Design review of a nanobody against the LeuA allosteric domain

The target was an Actinomycetota protein containing the allosteric (dimerisation) domain of 2-isopropylmalate synthase, LeuA.

Target sequence: MFERPAIISIEESAAEDHTRVAITLSWHDERYRGEAVGLSDPALRPRLVGEATLRAVEQVAHNRIRLRLGAVATTDLGPSQVAMAQVELDGDNGPFVGSALLKDRDASAATVRAVLDAINRRLEQVL

Starting nanobody, numbered sequentially along the chain: QVQLQESGGGLVQAGGSLRLSCAASGSSASIYVVGWYRQAPGKEREFVAGIISAGITGYADSVKGRFTISRDNAKNTVYLQMNSLKPEDTAVYYCAVGIFYLTSSGGLSPSYAAYWGQGTQVTVSS

Here is the predicted structure of the unmutated complex.
């Protein structure tokens, strides 16, 4: 059975002036954490979540790959809302695109899943 | 929207010093996640230094020990003190607000910049 990194936690703490996001992933009984800090701006929140997710993925790969977030968005698709992420891998063809449905209007969790969806096939080749 | 204005650039002889300022307007409380970047003619823009509200800082290797970033909360201003300037420091310097990630060693690395200033020219003559 094929394994993929699993989401352990999405931690968001917002202060008046800045927001910190930490994503913890699990892989083969180990935990890997990515963290990003940015301006407390709702327009930037999805990007902040995506950046922290990529940093966690890079830890899973032991820094053997370098990932950049090209774009993140949330959009309507019929009656559903969808998070989409565009991810670039240094030294490889791209960009890679992933998506995930929002559940219970949770844009942060959907953004993490969309980022992982974009890169999971390439992670199989590295992990 | 955050608006950023750099000042303090100019012409200086090698070995000299300059102090750049980055003042925010619009949302004045938002200048707590600030980076300095520079772009020399014909080169890509590169990270120079960053600071967040807890006073955590990060520097590019090329400027460590020579440049110091600081913040004055009362003036809502971030400074870049540049000492021991070299001709290769000649560039347009920009301040920006965005996203940093925290390295495993506890430093800052740049990730994304959302709002940019207009830039200030620094020219270091030999």
């Amino acid at each position: 059975m094929f394994e993929r990194p699993a989401i352990i936690s999405i931690e968001e703490s917002a202060a008046e002036d800045h927001t910190r996001v930490a994503i913890t992933l699990s892989w083969h009984d180990e935990r890997y954490r990515g963290e990003a800090v940015g301006l407390s701006d709702p327009a930037l929140r999805p990007r902040l979540v995506g950046e922290a997710t990529l940093r966690a993925v890079e830890q899973v790969a032991h820094n053997r790959i370098r990932l950049r977030l090209g774009a993140v968005a949330t959009t309507d698709l019929g009656p559903s809302q969808v998070a989409m992420a565009q991810v670039e891998l240094d030294g490889d063809n791209g960009p890679f695109v992933g998506s995930a449905l929002l559940k219970d209007r949770d844009a942060s969790a959907a953004t993490v899943r969309a980022v992982l969806d974009a890169i999971n096939r390439r992670l199989e080749q590295v992990l | 929207q955050v608006q950023l204005q750099e000042s303090g650039g100019g012409l200086v002889q090698a070995g000299g010093s300059l102090r750049l300022s980055c003042a925010a307007s619009g949302s004045s409380a938002s200048i707590y996640v600030v980076g300095w970047y520079r772009q020399a003619p014909g080169k890509e823009r590169e990270f120079v230094a960053g600071i967040i509200s807890a006073g955590i800082t990060g520097y590019a290797d090329s400027v460590k020990g020579r440049f110091t970033i600081s913040r004055d909360n009362a003036k809502n201003t971030v400074y870049l003190q540049m000492n021991s300037l070299k001709p290769e420091d000649t560039a347009v310097y920009y301040c920006a607000v965005g996203i940093f990630y925290l390295t495993s060693s506890g430093g800052l690395s740049p990730s994304y910049a959302a709002y940019w200033g207009q830039g200030t020219q620094v020219t270091v003559s030999s």

Every structure and binding effect described here was predicted by computation, and none was measured.

Round 1 changed the binder's isoleucine 52 to valine in CDR2, where it had rested against target Val37. Checked in silico, the substitution looked like an upgrade, and the variant became the working design. Val52 kept that contact and also met target His18. Binder Ser53 lost its hydrogen bond to His18, while binder Leu102 gained a backbone hydrogen bond with target Glu35. Trimming the side chain may have let CDR3 settle better along the target's strand.

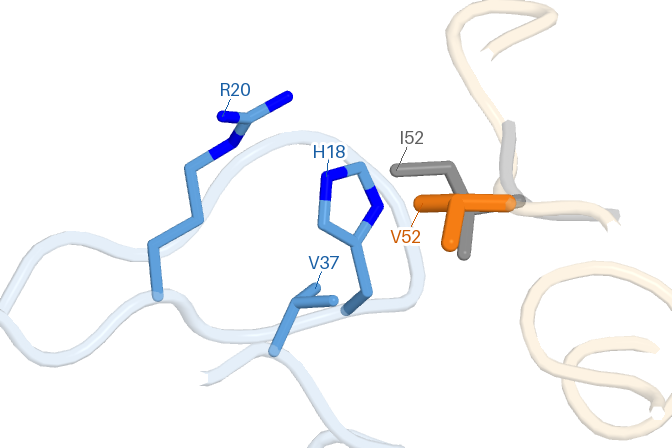
Isoleucine 52 to valine, with the old side chain in gray, the new one in orange, and target His18, Arg20 and Val37 in blue. The close-ups each come from a single predicted structure, whose polar contacts are dashed; only those that persist from model to model count as bonds in the text.

Round 2 changed serine 28 to isoleucine, at a CDR1 position with no lasting target contact. The variant was one to drop, predicted to bind worse than the working design. Ile28 found no partner either, so the contacts did not explain the loss.

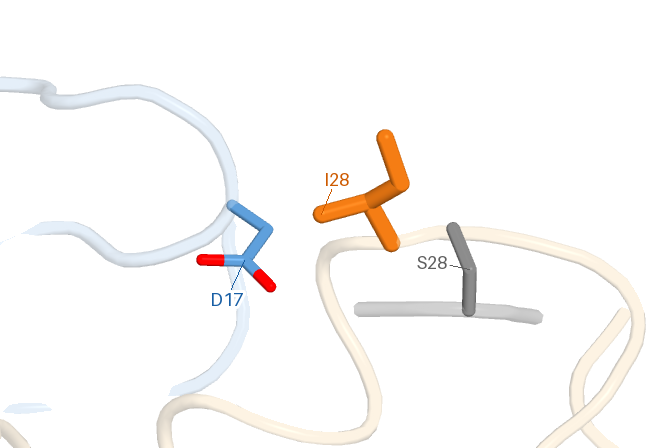
Serine 28 to isoleucine, shown with target Asp17.

Round 3 combined phenylalanine 100 to leucine, leucine 102 to arginine and tyrosine 115 to lysine, all in CDR3. Phe100 had shared a backbone hydrogen bond with target Val37, Leu102 had bonded likewise to target Glu35 and leaned on both residues, and Tyr115 had grazed target Asp41. The prediction was that the set would make the binder less potent, and it was discarded. Leu100 kept its backbone bond. Arg102 traded its own for a salt bridge with Glu35, but lay near the positive charge of target Arg20, and Lys115 made no stable contact. Elsewhere, binder Tyr101 and Ser111 gained contacts while binder Ile99 and Ala114 lost some. Charge repulsion and weaker strand pairing were plausible costs, though no substitution could be blamed alone.

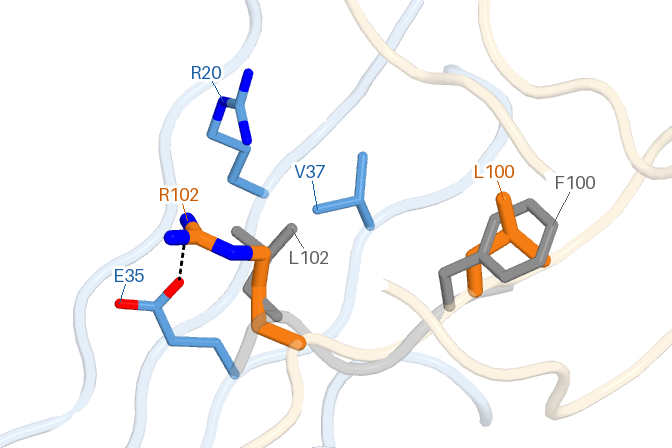
Leucine 102 to arginine and phenylalanine 100 to leucine, with target Arg20, Glu35 and Val37.

Round 4 changed alanine 114 to glutamine in CDR3, where the alanine had sat against target Leu44. Predicted binding was diminished, and the alanine stayed. Gln114 only brushed Leu44, although binder Ser53 regained its hydrogen bond to target His18. A methyl group probably suited this hydrophobic spot better than a long polar side chain.

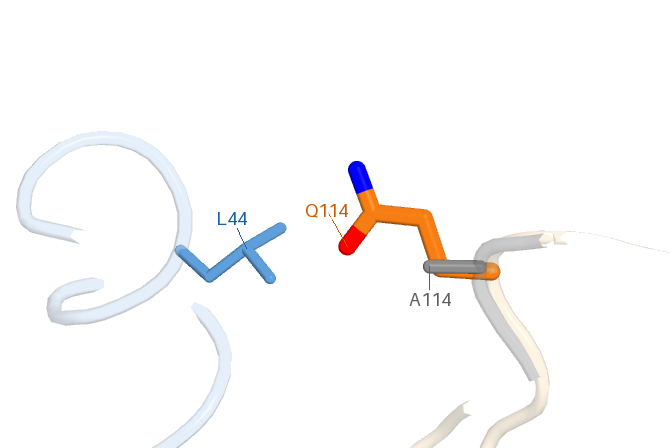
Alanine 114 to glutamine, with target Leu44.

Round 5 changed alanine 54 to glutamine, at a CDR2 position that had made no regular contact with the target. In silico it looked like a wash, and it was not adopted. Gln54 also stayed clear of the target, which probably explained the indifference.

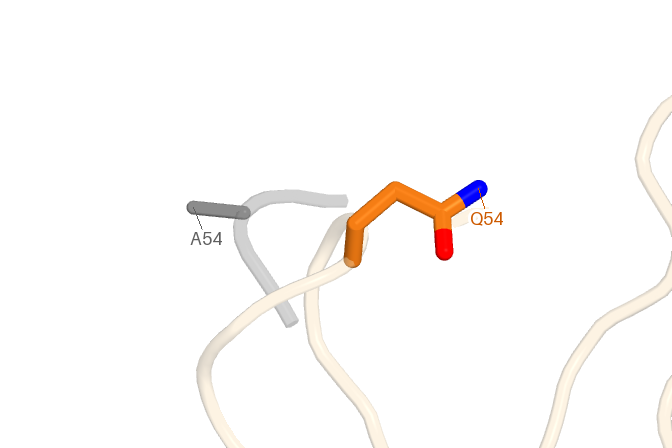
Alanine 54 to glutamine, with the old binder laid onto the new pose and no target residue near enough to draw.

Round 6 changed serine 111 to lysine in CDR3, where the serine had formed a hydrogen bond with target Glu51. The variant was dropped, with far worse predicted binding. It could not be placed reliably on the target, so no new contacts could be read. Although lysine could in principle pair with the glutamate, its long side chain may not have fitted the space.

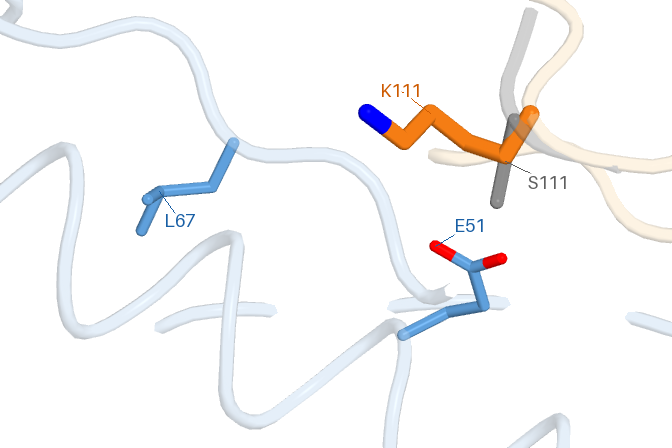
Serine 111 to lysine, with target Glu51 and Leu67.

Round 7 changed tyrosine 32 to arginine in CDR1, replacing a residue that had lain against target Asp17. The substitution was predicted to leave the binder less potent than the working design, and it was set aside. Arg32 stayed against Asp17 and formed a salt bridge with it. That ion pair may have been too weak in water to repay the loss of the aromatic ring.

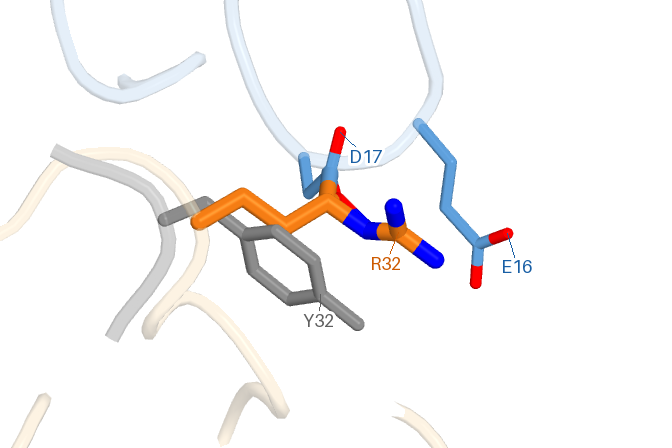
Tyrosine 32 to arginine, with target Glu16 and Asp17.

Round 8 changed serine 30 to arginine, also in CDR1, where the serine had just reached target Leu39. The mutant's computed binding was diminished, so the serine was retained. Arg30 lay against target Glu16 and Asp17 and made a salt bridge with Glu16. The added contacts did not account for the decline, though immobilising and desolvating a flexible, charged side chain may have cost more than it returned.

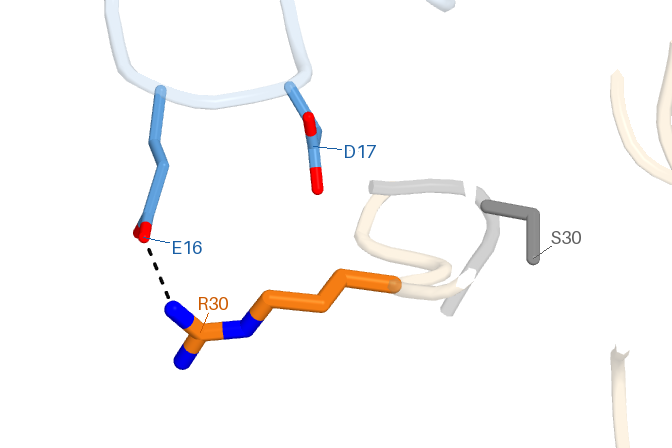
Serine 30 to arginine, with target Glu16 and Asp17 and the old binder laid onto the new pose.

Round 9 changed phenylalanine 100 to isoleucine, at the CDR3 position whose backbone had paired with target Val37. The computational check pointed to a downgrade, and Phe100 stayed. Ile100 kept that pairing, but binder Leu102 lost its backbone bond with target Glu35. The same bond had gone in round 3, which also removed the phenylalanine, suggesting that the ring helped hold the loop in shape.

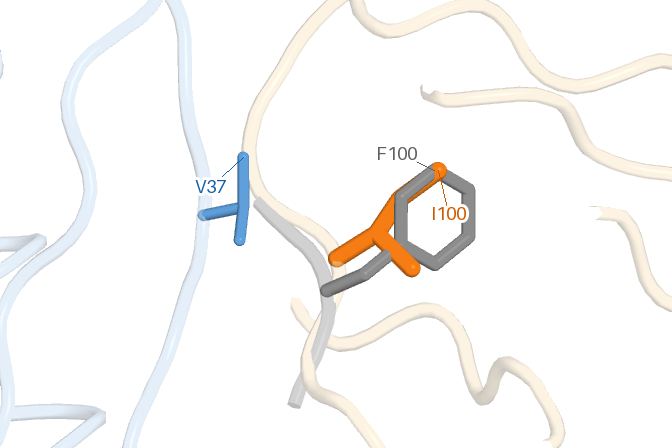
Phenylalanine 100 to isoleucine, with target Val37.

Round 10 changed isoleucine 99 to valine in CDR3, where the isoleucine had pressed against Arg47, Leu48 and Glu51 on the target's helical surface. This variant was a keeper, predicted to bind better, and became the working design. Val99 contacted target Leu44, Arg47 and Leu48. Binder Ser111 gained hydrogen bonding to Arg47 and close contact with Glu51, and binder Ser53 bonded again to target His18. The smaller hydrophobic side chain probably let the neighbouring part of CDR3 draw closer to the helix.

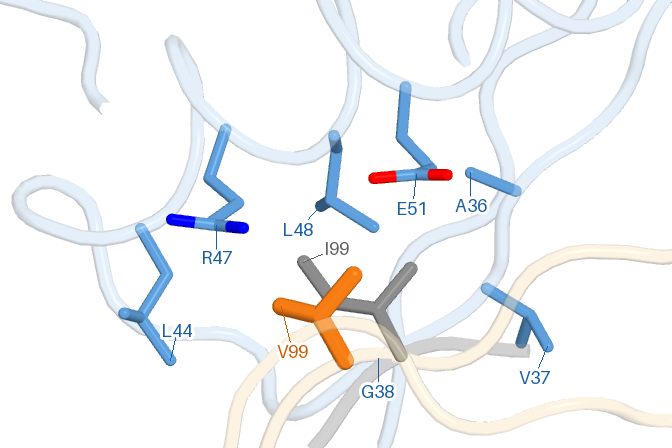
Isoleucine 99 to valine, with target residues including Leu44, Arg47, Leu48 and Glu51.

Round 11 changed serine 111 to glycine, at the CDR3 position now hydrogen bonded to target Arg47 and Glu51. The modelled binder came out about as potent as the working design, which kept its serine. Gly111 only skimmed those residues, and binder Val99 shifted from target Leu44 to Glu51. Binder Tyr101 lost contact with Glu51, and binder Ser53 its bond to target His18. Together with round 6, this suggested that small size mattered more here than the hydroxyl.

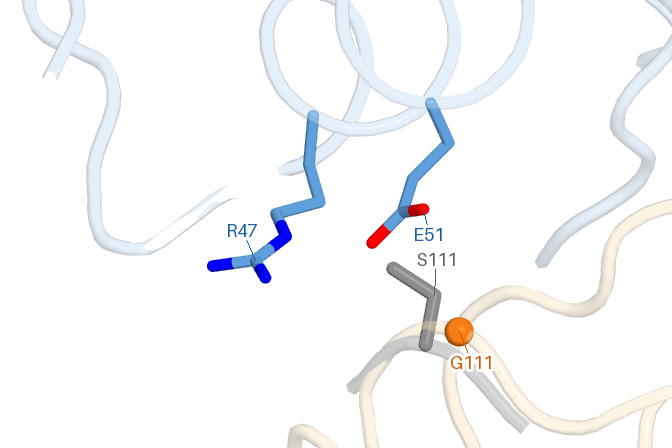
Serine 111 to glycine, with target Arg47 and Glu51.

Round 12 combined glycine 55 to aspartate in CDR2 with leucine 102 to isoleucine and serine 109 to glycine in CDR3. Only Leu102 had engaged the target consistently, lying against Glu35 and bonding to its backbone. Predicted binding was enhanced, and all three substitutions entered the working design. Ile102 kept the same contacts, while Asp55 and Gly109 stayed off the target. Binder Tyr32 came against target His18 as binder Ser53 lost its bond there. These small shifts did not explain the gain, and no single substitution could take the credit.

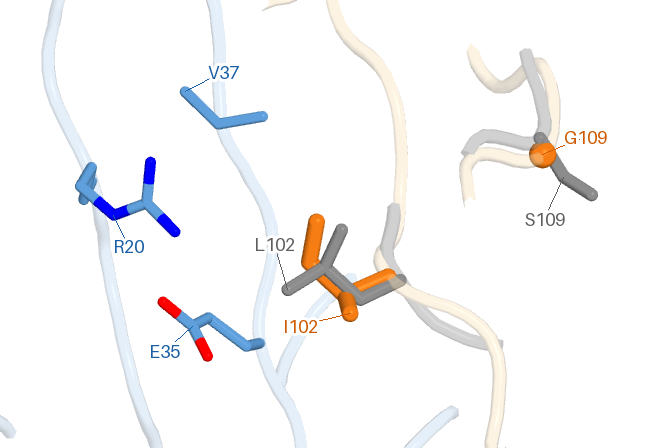
Leucine 102 to isoleucine and serine 109 to glycine, with target Arg20, Glu35 and Val37.

Round 13 combined valine 33 to isoleucine in CDR1 with serine 104 to glycine and tyrosine 112 to serine in CDR3. Val33 had rested on target Gly38, Ser104 had grazed target Gln59, and Tyr112 had covered target Leu44 and Arg47. In silico the set looked like a large downgrade, and it was rejected. Ile33 spread onto target His18 and Val37, Gly104 lost touch, and Ser112 hydrogen bonded to Arg47 but left Leu44. Binder Tyr32 came off His18, and binder Ser111 lost its backbone bond to Arg47. Crowding at the strand or reduced cover of the helix could have contributed, but the effects were not separated.

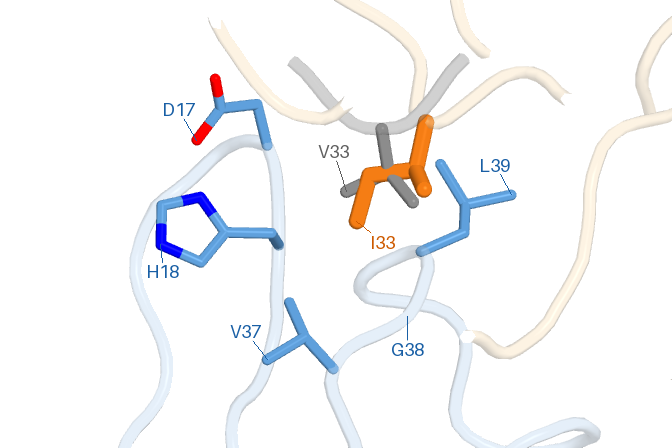
Valine 33 to isoleucine, with target Asp17, His18, Val37, Gly38 and Leu39.

Round 14 changed only the binder's tyrosine 112 to glutamine, removing the ring from target Leu44 and Arg47. The variant brought no clear predicted gain or loss and was not carried forward. Gln112 held on to Arg47 alone, and binder Val52 lost contact with target Val37. The ring thus seemed dispensable, and losing its Leu44 contact was unlikely to explain round 13 by itself.

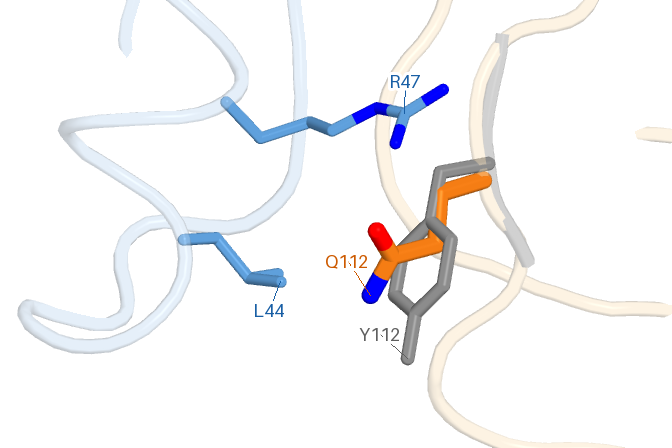
Tyrosine 112 to glutamine, with target Leu44 and Arg47.

Round 15 changed isoleucine 56 to arginine in CDR2, where the isoleucine had lightly touched target Arg20. The substitution left expected potency about equal, and the working design stood. Arg56 sat near the like charge of Arg20, and binder Tyr32 lost contact with target His18. Solvent at the rim of the interface may have softened the repulsion.

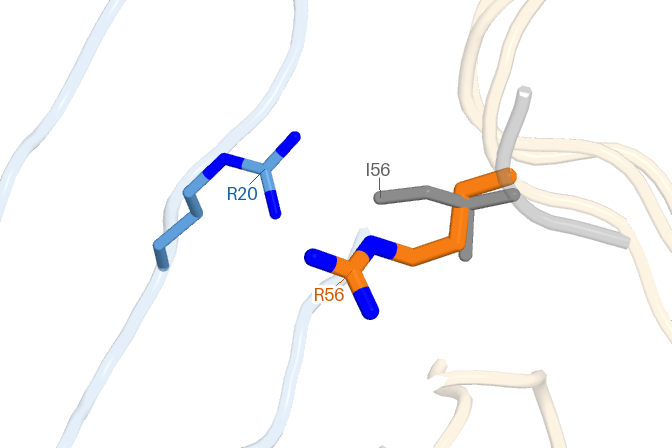
Isoleucine 56 to arginine, with target Arg20.

Round 16 combined valine 99 to glycine, tyrosine 101 to aspartate and serine 104 to lysine in CDR3. Val99 had nestled against target Leu44, Arg47 and Leu48, Tyr101 had lain on target Glu51 and Arg55, and Ser104 had brushed target Gln59. Computed binding was greatly diminished, and the set was discarded. No dependable bound arrangement emerged. Lost hydrophobic contact at position 99 and a negative charge near Glu51 were both plausible causes, and a part for the lysine could not be excluded.

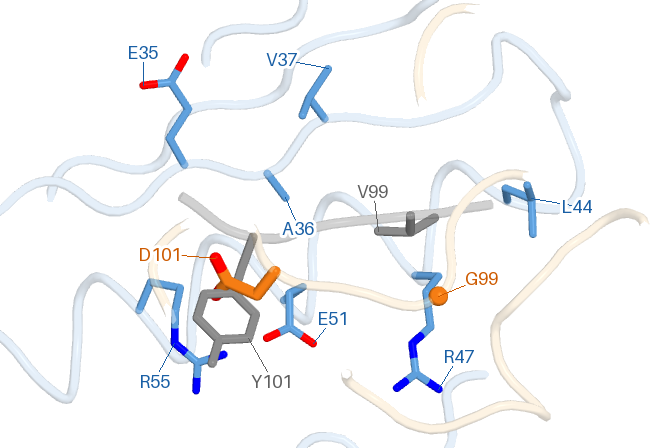
Tyrosine 101 to aspartate and valine 99 to glycine, laid onto the earlier design's pose, with target residues including Leu44, Arg47, Glu51 and Arg55.

Round 17 changed serine 104 to proline, at the CDR3 position in glancing contact with target Gln59. Checked computationally, it looked like a wash, and the serine stayed. Pro104 touched Gln59 just as lightly, suggesting that this peripheral position tolerated a stiffer backbone without profiting from it.

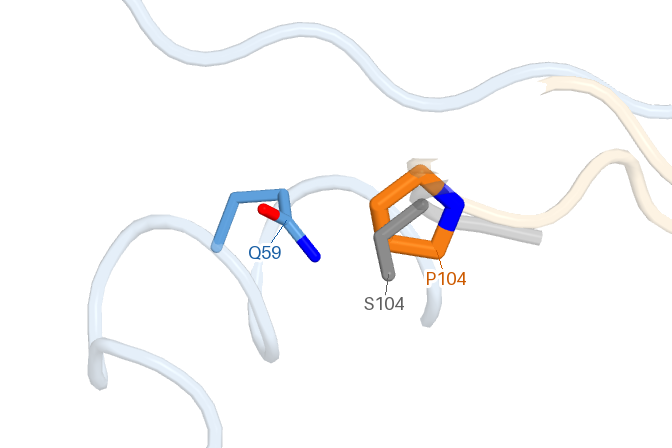
Serine 104 to proline, with target Gln59.

The best design overall was the one from round 12. It carried isoleucine 52 to valine, glycine 55 to aspartate, isoleucine 99 to valine, leucine 102 to isoleucine and serine 109 to glycine. It was predicted to bind far better than the starting nanobody, and its interface was modelled with confidence.

Final sequence: QVQLQESGGGLVQAGGSLRLSCAASGSSASIYVVGWYRQAPGKEREFVAGIVSADITGYADSVKGRFTISRDNAKNTVYLQMNSLKPEDTAVYYCAVGVFYITSSGGLGPSYAAYWGQGTQVTVSS

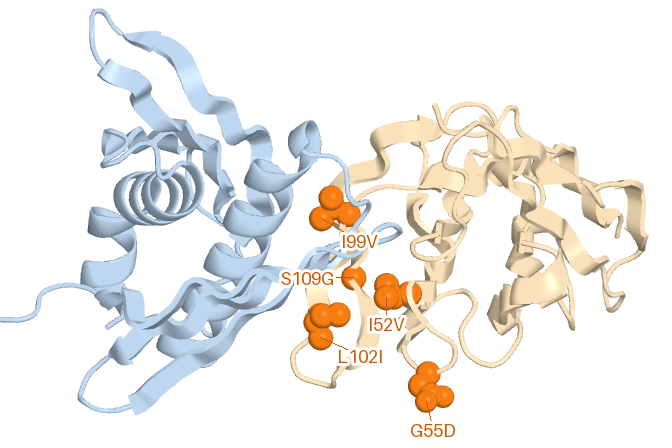
The whole final complex, with the target in pale blue, the binder in pale orange and the side chains that differ from the start as orange spheres.

The predictions favored a binder whose CDR3 ran along the target's strand, with the backbones of Gly98, Phe100 and Ile102 bonded to target Leu39, Val37 and Glu35 respectively. Phenylalanine did best of the residues tried at binder position 100. Against the target's helical surface, they favored compact hydrophobic side chains, valine at binder position 99 and alanine at 114, and a small residue at 111. Binder Tyr101 covered target Glu51 and Arg55, and binder Tyr115 met target Leu39 and Asp41, though neither was varied alone. Valine was preferred to isoleucine at binder position 52, and tyrosine to arginine at 32. Binder positions 54, 56, 104 and 112 each tolerated a substitution without benefit.

The predictions argued against long side chains at binder positions 111 and 114, and against arginine at 30 or 32, even where it made a salt bridge. They also disfavored the combinations that stripped binder positions 99 and 101, put a positive charge at 102, or enlarged 33 while shrinking 104 and 112. On the whole, they rewarded close fit and intact backbone pairing more than added charge pairs.